# A minibinder interface with a DUF5333 domain-containing protein

The starting design was a 64-residue, three-helix minibinder that lay against a largely helical surface of the DUF5333 domain-containing protein from Pararhodobacter zhoushanensis. Every statement about binding is a prediction from a modelled interface, with structures and outcomes alike computed rather than measured.

Target sequence (possibly a single domain): MSIKHAAFGAVVAATLGIAAPVQATSQEEINATLQADPQIWRDLFSLAVADEIRKNCETIEARTLRATGFVLGLYNEARSRGYSRQEIRAFQTADSTETRMRAEVMAYFAEHGVREGAPDTYCALGLSEIAAGSQAGELLRAR

Starting binder sequence: SREKEIIDRIFYFLNEDGEFSLKELLELAEDAIEVGKENGEDDDEEALERVEEFIEELEEEISQ

Predicted starting complex, target first:
């Protein structure tokens, strides 16, 4: 028995009269679950791809109503899984979520010939996504 | 531009600093409809209907 563990945990547990609140799921577990959800993650990925294209290609813009409906639908989908607005916000802003999404988007762009600082390569991918009718392409239009 | 500002907020509304609010989301969705109509997107009836349905849901949630 470690004295530091026994003094820490045993003393707290030995006071048995304390009614600790029951926490069903930590935010870390919620984040991991949503990151592993194939529908949530694919939709978020498509949104991130579209966002990066529109920011780096002046001739491609978001379809305002489609993008809005897509984002609101994604939010509603997470709500339907039982998560609060605060839990969804914490998931979206979590460092692990942002780091993984950035890595996956960068890998996708590199695989498709996108080079940082070369807007024409973003425009080419954007036109390809639009022509293919991908989820990301459905959020975009060429001017 | 106003369009770019609204689109940026739509893409990142959950990441904005400060307290998230259903009223702010409702206002953003209403602004998106206005911009979409100015851009001729209101002929996309499916997209318009989807956003309008969410606005109704948000209004109900706000009124409690």

On binder helix 1, Phe11 sat among target Leu47, Ala50, Asp51, Arg54 and Ala67, while binder Ile7, Ile10 and Phe13 extended the nonpolar face. The first loop reached target Arg85 and Arg89. In the second loop, binder Glu41 hydrogen-bonded to the backbone of target Thr64 and Leu65, and helix 3 followed the target helix from Leu65 to Arg79.

Each design was made from, and compared with, the best one so far, termed the reference. All changes were in the binder.

## Helix 1 and the connecting loops

When I7L, F13E and R50F were introduced, the predicted complex was weaker, and the starting design remained the reference. Binder Phe13 had rested on target Val71 and Tyr75, whereas glutamate found no stable partner. Binder Leu7 exchanged target Ala62 and Thr64 for Ala67, and binder Phe50 added target Leu72 and Gly73. Placing a charge against a nonpolar patch was a plausible cost, though it was not isolated.

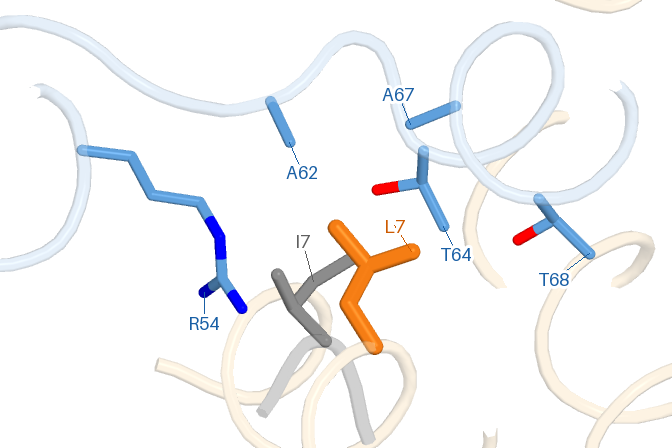
I7L, with the old side chain in gray, the new in orange, and target Arg54, Ala62, Thr64, Ala67 and Thr68 in blue. Each close-up shows one of several predicted models, with close polar atoms joined by dashes; the text follows the consensus of the predictions, so the two can differ.

For F11G, predicted binding deteriorated relative to the reference. Glycine retained none of the ring's contacts, and neighbouring binder Tyr12 lost its hydrogen bond to target Asp51. Removing the side chain probably left the surface between target Leu47 and Ala67 unfilled.

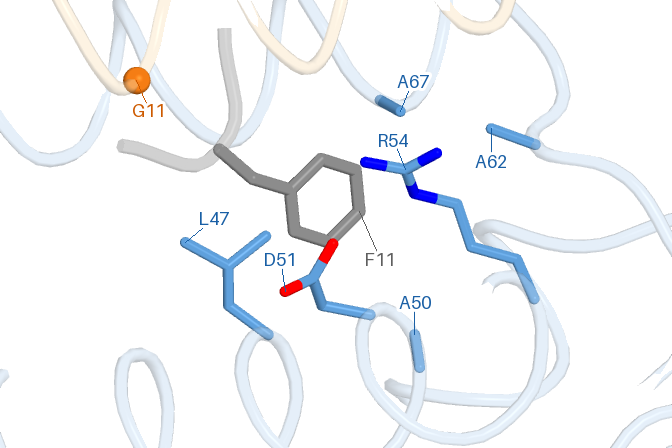
F11G beside target Leu47, Ala50, Asp51, Arg54 and Ala67.

The computed outcome for F11M with L48A, against the reference, was a loss. Binder Met11 reached only target Leu47 and Asp51, and binder Ala48 largely withdrew from target Leu65. Either a flexible chain replacing a broad ring or the shortened helix 3 side chain could have been responsible.

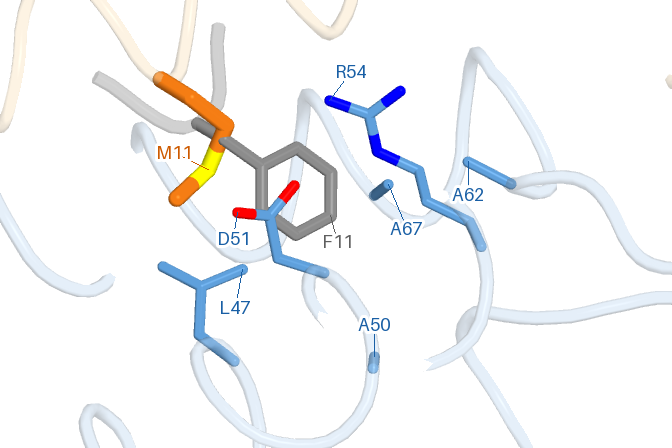
F11M among target Leu47, Asp51, Arg54 and Ala67.

When E16R, D17E and E19M were introduced, the modelled complex was about as tight as the reference, which was retained. The original acidic residues had only grazed target Arg89, and their replacements made no persistent contact, suggesting that these loop side chains contributed little.

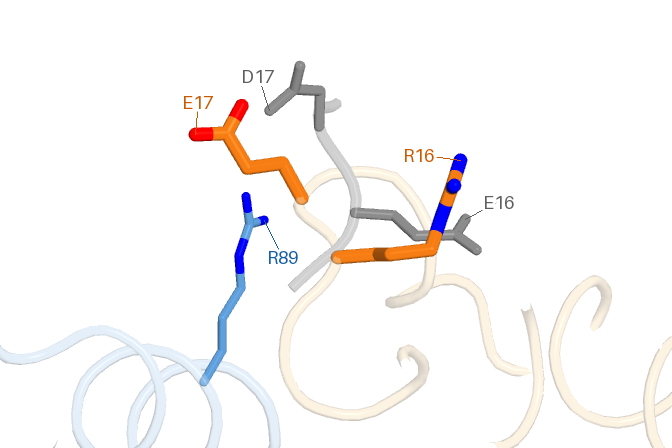
E16R and D17E near target Arg89.

For F11A with D44Y, predicted binding deteriorated sharply. The changes removed both the binder's Phe11 ring and the carboxylate that had paired with target Arg63 and Arg66. This design could not be placed reliably on the target, so its contacts were unknown, as was each change's share of the loss.

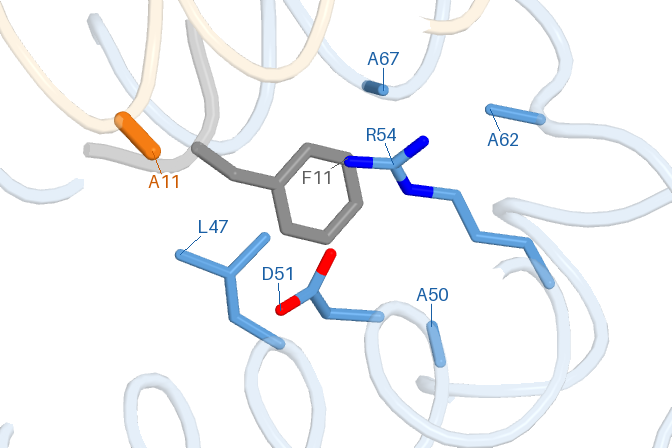
F11A laid onto the reference's pose, with target Leu47, Asp51, Arg54 and Ala67.

The predicted outcome for E16G with E19D was a gain, and this design became the reference. Binder Gly16 formed a backbone hydrogen bond to target Arg89, which glutamate had scarcely reached, while binder Asp19 had no regular partner. Elsewhere, binder Leu25 met target Tyr75. Glycine's flexibility may have helped the loop settle, but the two changes were not separated.

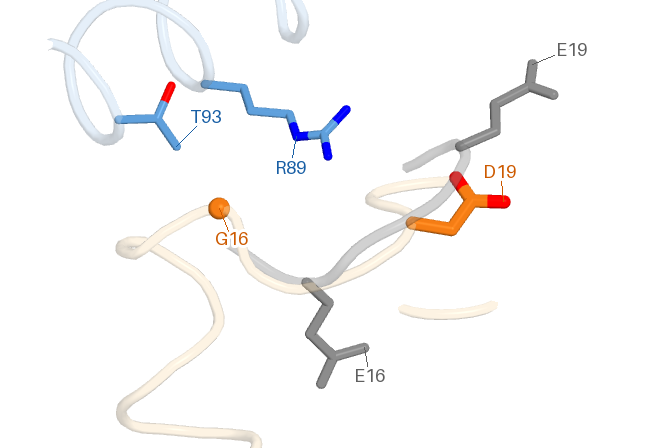
E16G and E19D near target Arg89 and Thr93, with the old binder laid onto the new pose.

## Helices 1 and 2 and their adjoining loops

When I7W, I10T and A32I were introduced, the predicted complex was weaker. Binder Ile10 had lain against target Ala67 and Thr68, but the smaller, polar threonine only brushed Thr68. Binder Trp7 gained little from its bulk, while Ile32 spread onto target Thr64 and Leu65. The binder shifted and its Phe11 lost target Ala50 and Ala67, suggesting that the changes together unseated helix 1.

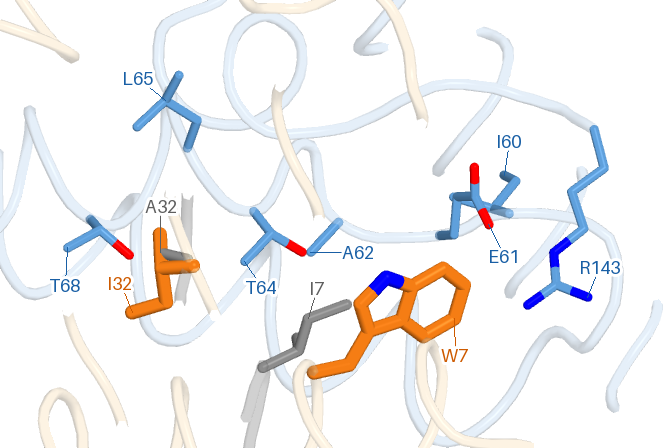
I7W and A32I with target Ala62, Thr64, Leu65 and Thr68.

For G18A, predicted binding persisted essentially unchanged, and the reference stood. Glycine and alanine both made only marginal contact with target Arg89, so the added methyl group appeared to be tolerated without benefit.

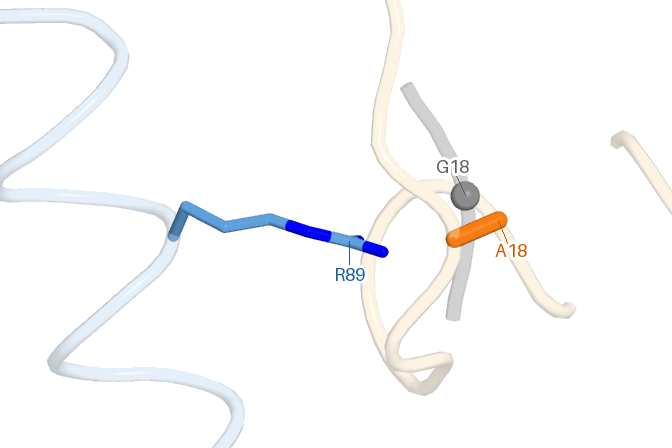
G18A beside target Arg89.

The computed outcome for E3R, against the reference, was a wash, and it was not kept. Neither side chain engaged the target consistently in this background. Binder Glu41 lost its salt bridge to target Arg141 with little apparent cost.

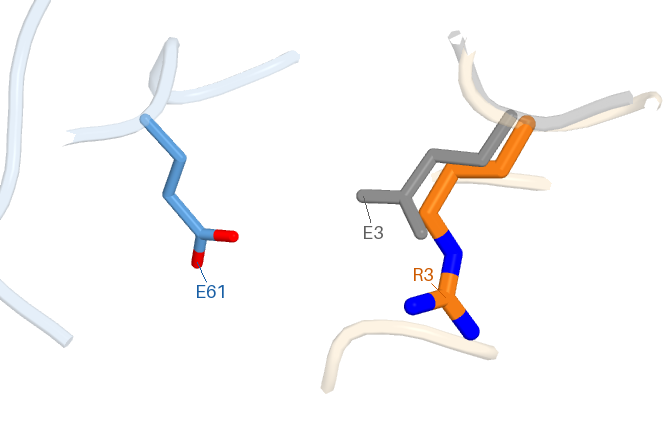
E3R near target Glu61.

When E41D was introduced, the modelled complex was weaker. Aspartate kept the salt bridge to target Arg141 and the hydrogen bond to the Thr64 backbone, but lost those to the Leu65 backbone and Thr64 side chain, along with much of glutamate's packing. With charge conserved, the shorter reach was the likely cause.

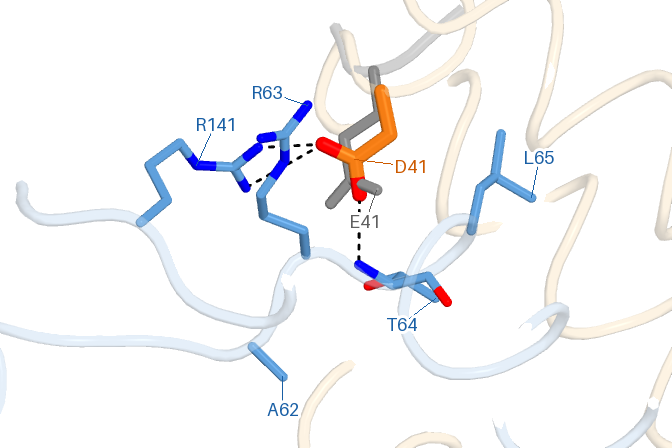
E41D with target Arg63, Thr64, Leu65 and Arg141.

For E41D with R50K, predicted binding deteriorated relative to the reference. Here binder Asp41 bonded to the backbone of both target Thr64 and Leu65, yet still lacked glutamate's broader packing and its bond to the Thr64 side chain. Binder Lys50 stayed against target Gly69 without arginine's hydrogen bond. Preserving the backbone bonds at position 41 thus seemed insufficient, although lysine may have added its own cost.

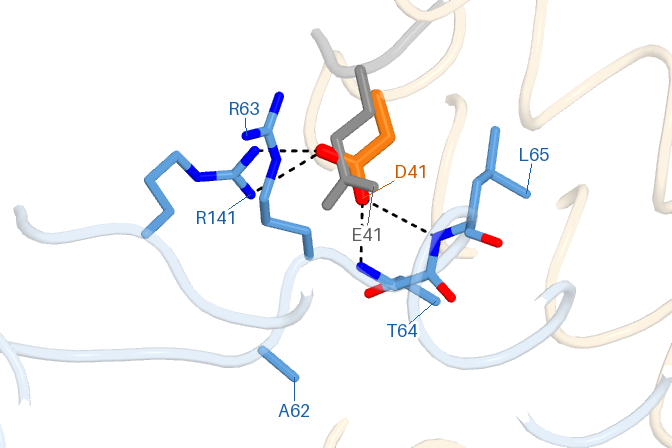
E41D beside target Ala62, Arg63, Thr64, Leu65 and Arg141.

The predicted outcome for I10L with G16E was a loss. Binder Leu10 traded target Ala67 for Val71, and binder Phe11 came away from target Arg54, Ala62 and Ala67. The restored binder Glu16 kept the backbone hydrogen bond to target Arg89, so that bond did not require glycine. Disturbed packing around the ring or a less accommodating loop could explain the result.

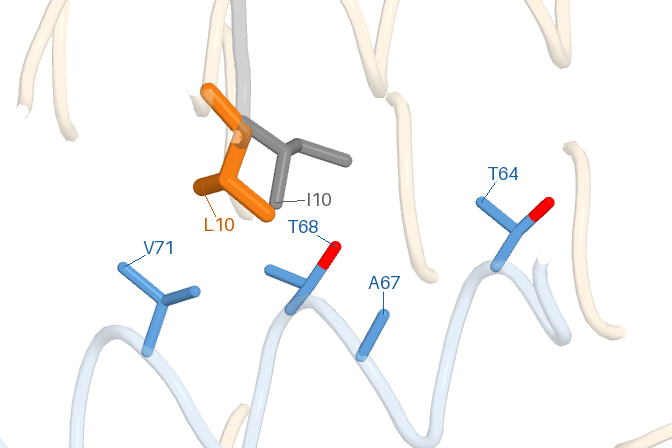
I10L with target Thr64, Ala67, Thr68 and Val71.

## Helix 3 and the first loop

When G18A, L25M and F54S were introduced, the predicted complex was tighter, and all three passed into the new reference. Binder Ala18 made a backbone hydrogen bond to target Arg89, and binder Met25 preserved the contact with target Tyr75. Binder Phe54 had covered target Gly69, Leu72, Gly73 and Asn76, of which serine kept only Leu72. However, binder Glu57 and Leu58 settled against target Asn76 and Leu72, respectively. Removing the ring may have let helix 3 fit better, but no single change could be credited.

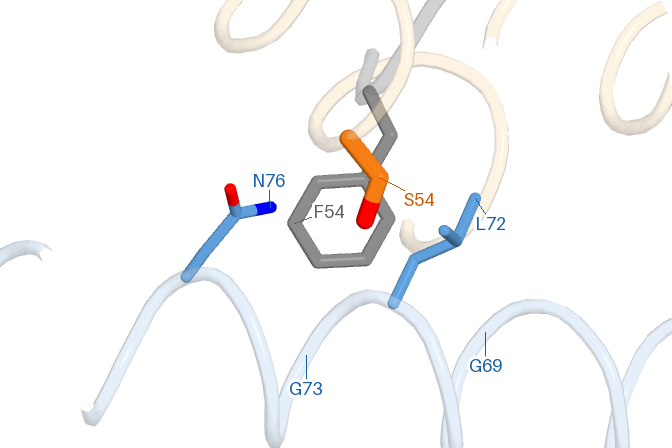
F54S facing target Gly69, Leu72, Gly73 and Asn76.

For E57A, predicted binding stayed about level with the reference, which kept glutamate. Alanine gave up the hydrogen bond to target Asn76 and most of that contact. The bond was apparently dispensable, as is common where water can satisfy the same polar groups.

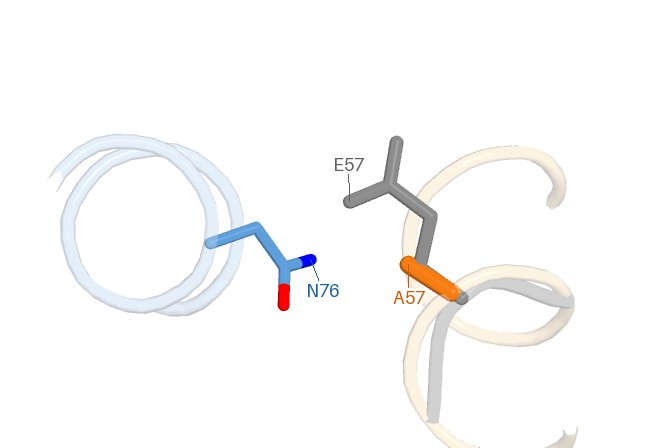
E57A beside target Asn76.

The computed outcome for D19S was neither gain nor loss, and aspartate was retained. Binder Asp19 had by now formed salt bridges with target Arg85 and Arg89, whereas serine held neither. These charge pairs probably offered little net stabilization.

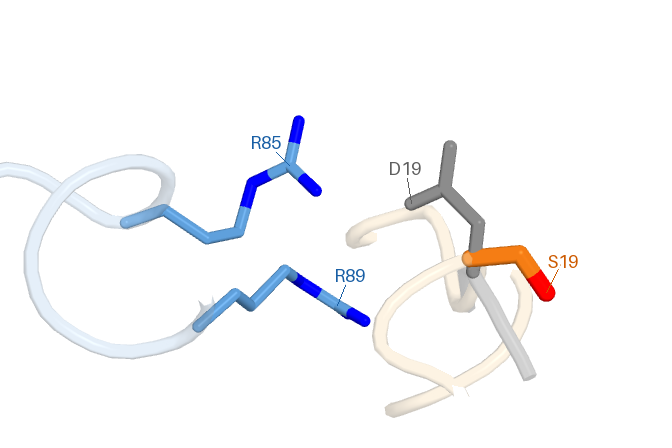
D19S near target Arg85 and Arg89.

## The target-facing side of helix 1

When L14A was introduced, the modelled complex was tighter, and this design became the reference. Leucine had contacted target Leu44 and Leu47. Alanine instead met target Val71 and kept the backbone hydrogen bond to Gln92. Binder Ile10 and Phe13 gained target Leu72, and binder Asn15 hydrogen-bonded to target Asp51, suggesting that a smaller side chain let the whole helix sit more snugly.

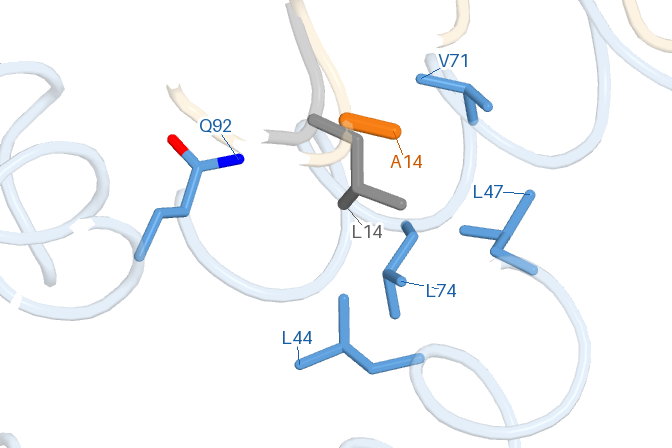
L14A among target Leu44, Leu47, Val71, Leu74 and Gln92.

For F11L, predicted binding deteriorated relative to the reference. Leucine maintained contact with target Leu47, Asp51 and Arg54 but fell short of Ala62 and Ala67, and binder Phe13 lost target Leu72. Nonpolar character alone seemed inadequate without the ring's length and breadth.

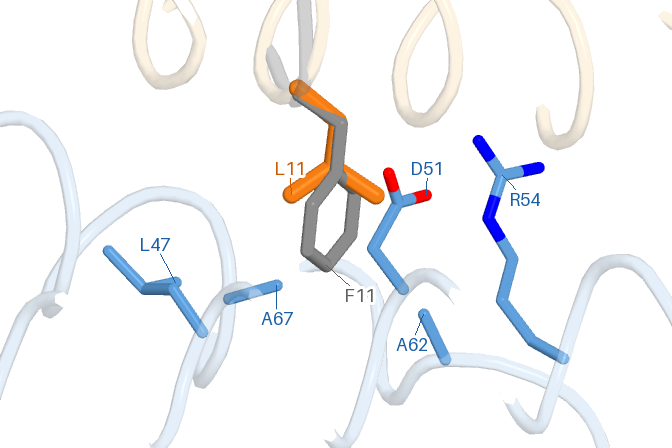
F11L with target Leu47, Asp51, Arg54, Ala62 and Ala67.

The predicted outcome for E3D, D8G and A14Y, against the reference, was a loss. Binder Tyr14 reached target Leu44, Leu47 and Ala48 and added hydrogen bonds to the target backbone, but binder Phe11 lost target Ala67 and binder Asn15 lost its bond to target Asp51. Binder Asp3 and Gly8 forfeited salt bridges to target Arg141 and Arg54, respectively. Renewed bulk at position 14, the missing charge pairs or a helix-weakening glycine could each have contributed.

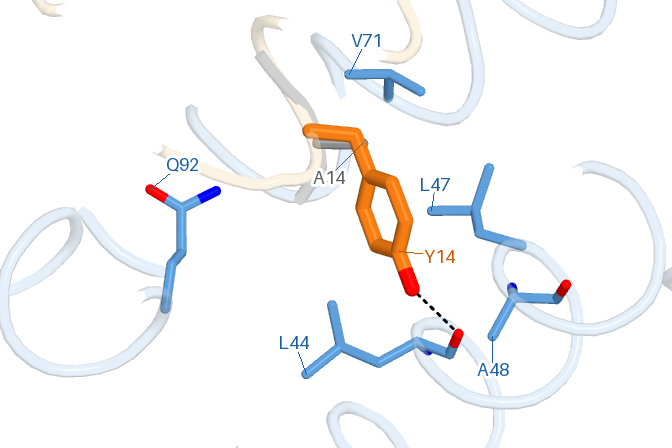
A14Y among target Leu44, Leu47, Ala48, Val71 and Gln92.

## The interface as a whole

The best design carried L14A, E16G, G18A, E19D, L25M and F54S. It was predicted to bind far better than the starting design, and its interface was modelled with confidence.

Final binder sequence: SREKEIIDRIFYFANGDADFSLKEMLELAEDAIEVGKENGEDDDEEALERVEESIEELEEEISQ

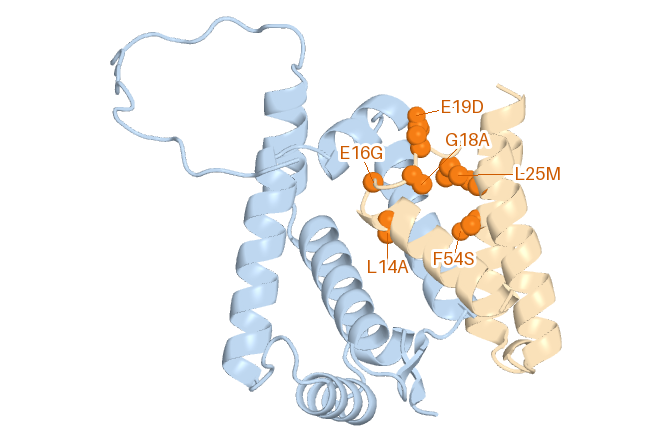
The final complex, with the target in pale blue, the binder in pale orange, and side chains that differ from the start as orange spheres.

The predictions favored a nonpolar helix 1 face built around binder Phe11, whose ring spanned target Leu47, Asp51, Arg54, Ala62 and Ala67, with a small alanine at position 14 against target Val71. They also favored glutamate at binder position 41, long enough to engage target Thr64, Leu65 and Arg141 fully. Support for binder Ile7, Ile10 and Phe13 was less direct, coming only from combined changes. The same held for a small residue at position 54 and for a glycine-containing first loop that offered its backbone to target Arg89.

Side chains at binder positions 3, 19 and 57 tolerated the single substitutions tried. The predictions argued against a smaller or more flexible residue at position 11 and a shorter acid at 41. More tentatively, they disfavored polar or charged residues at 10 and 13, and bulk at 14 that gained local contacts while its neighbours lost theirs.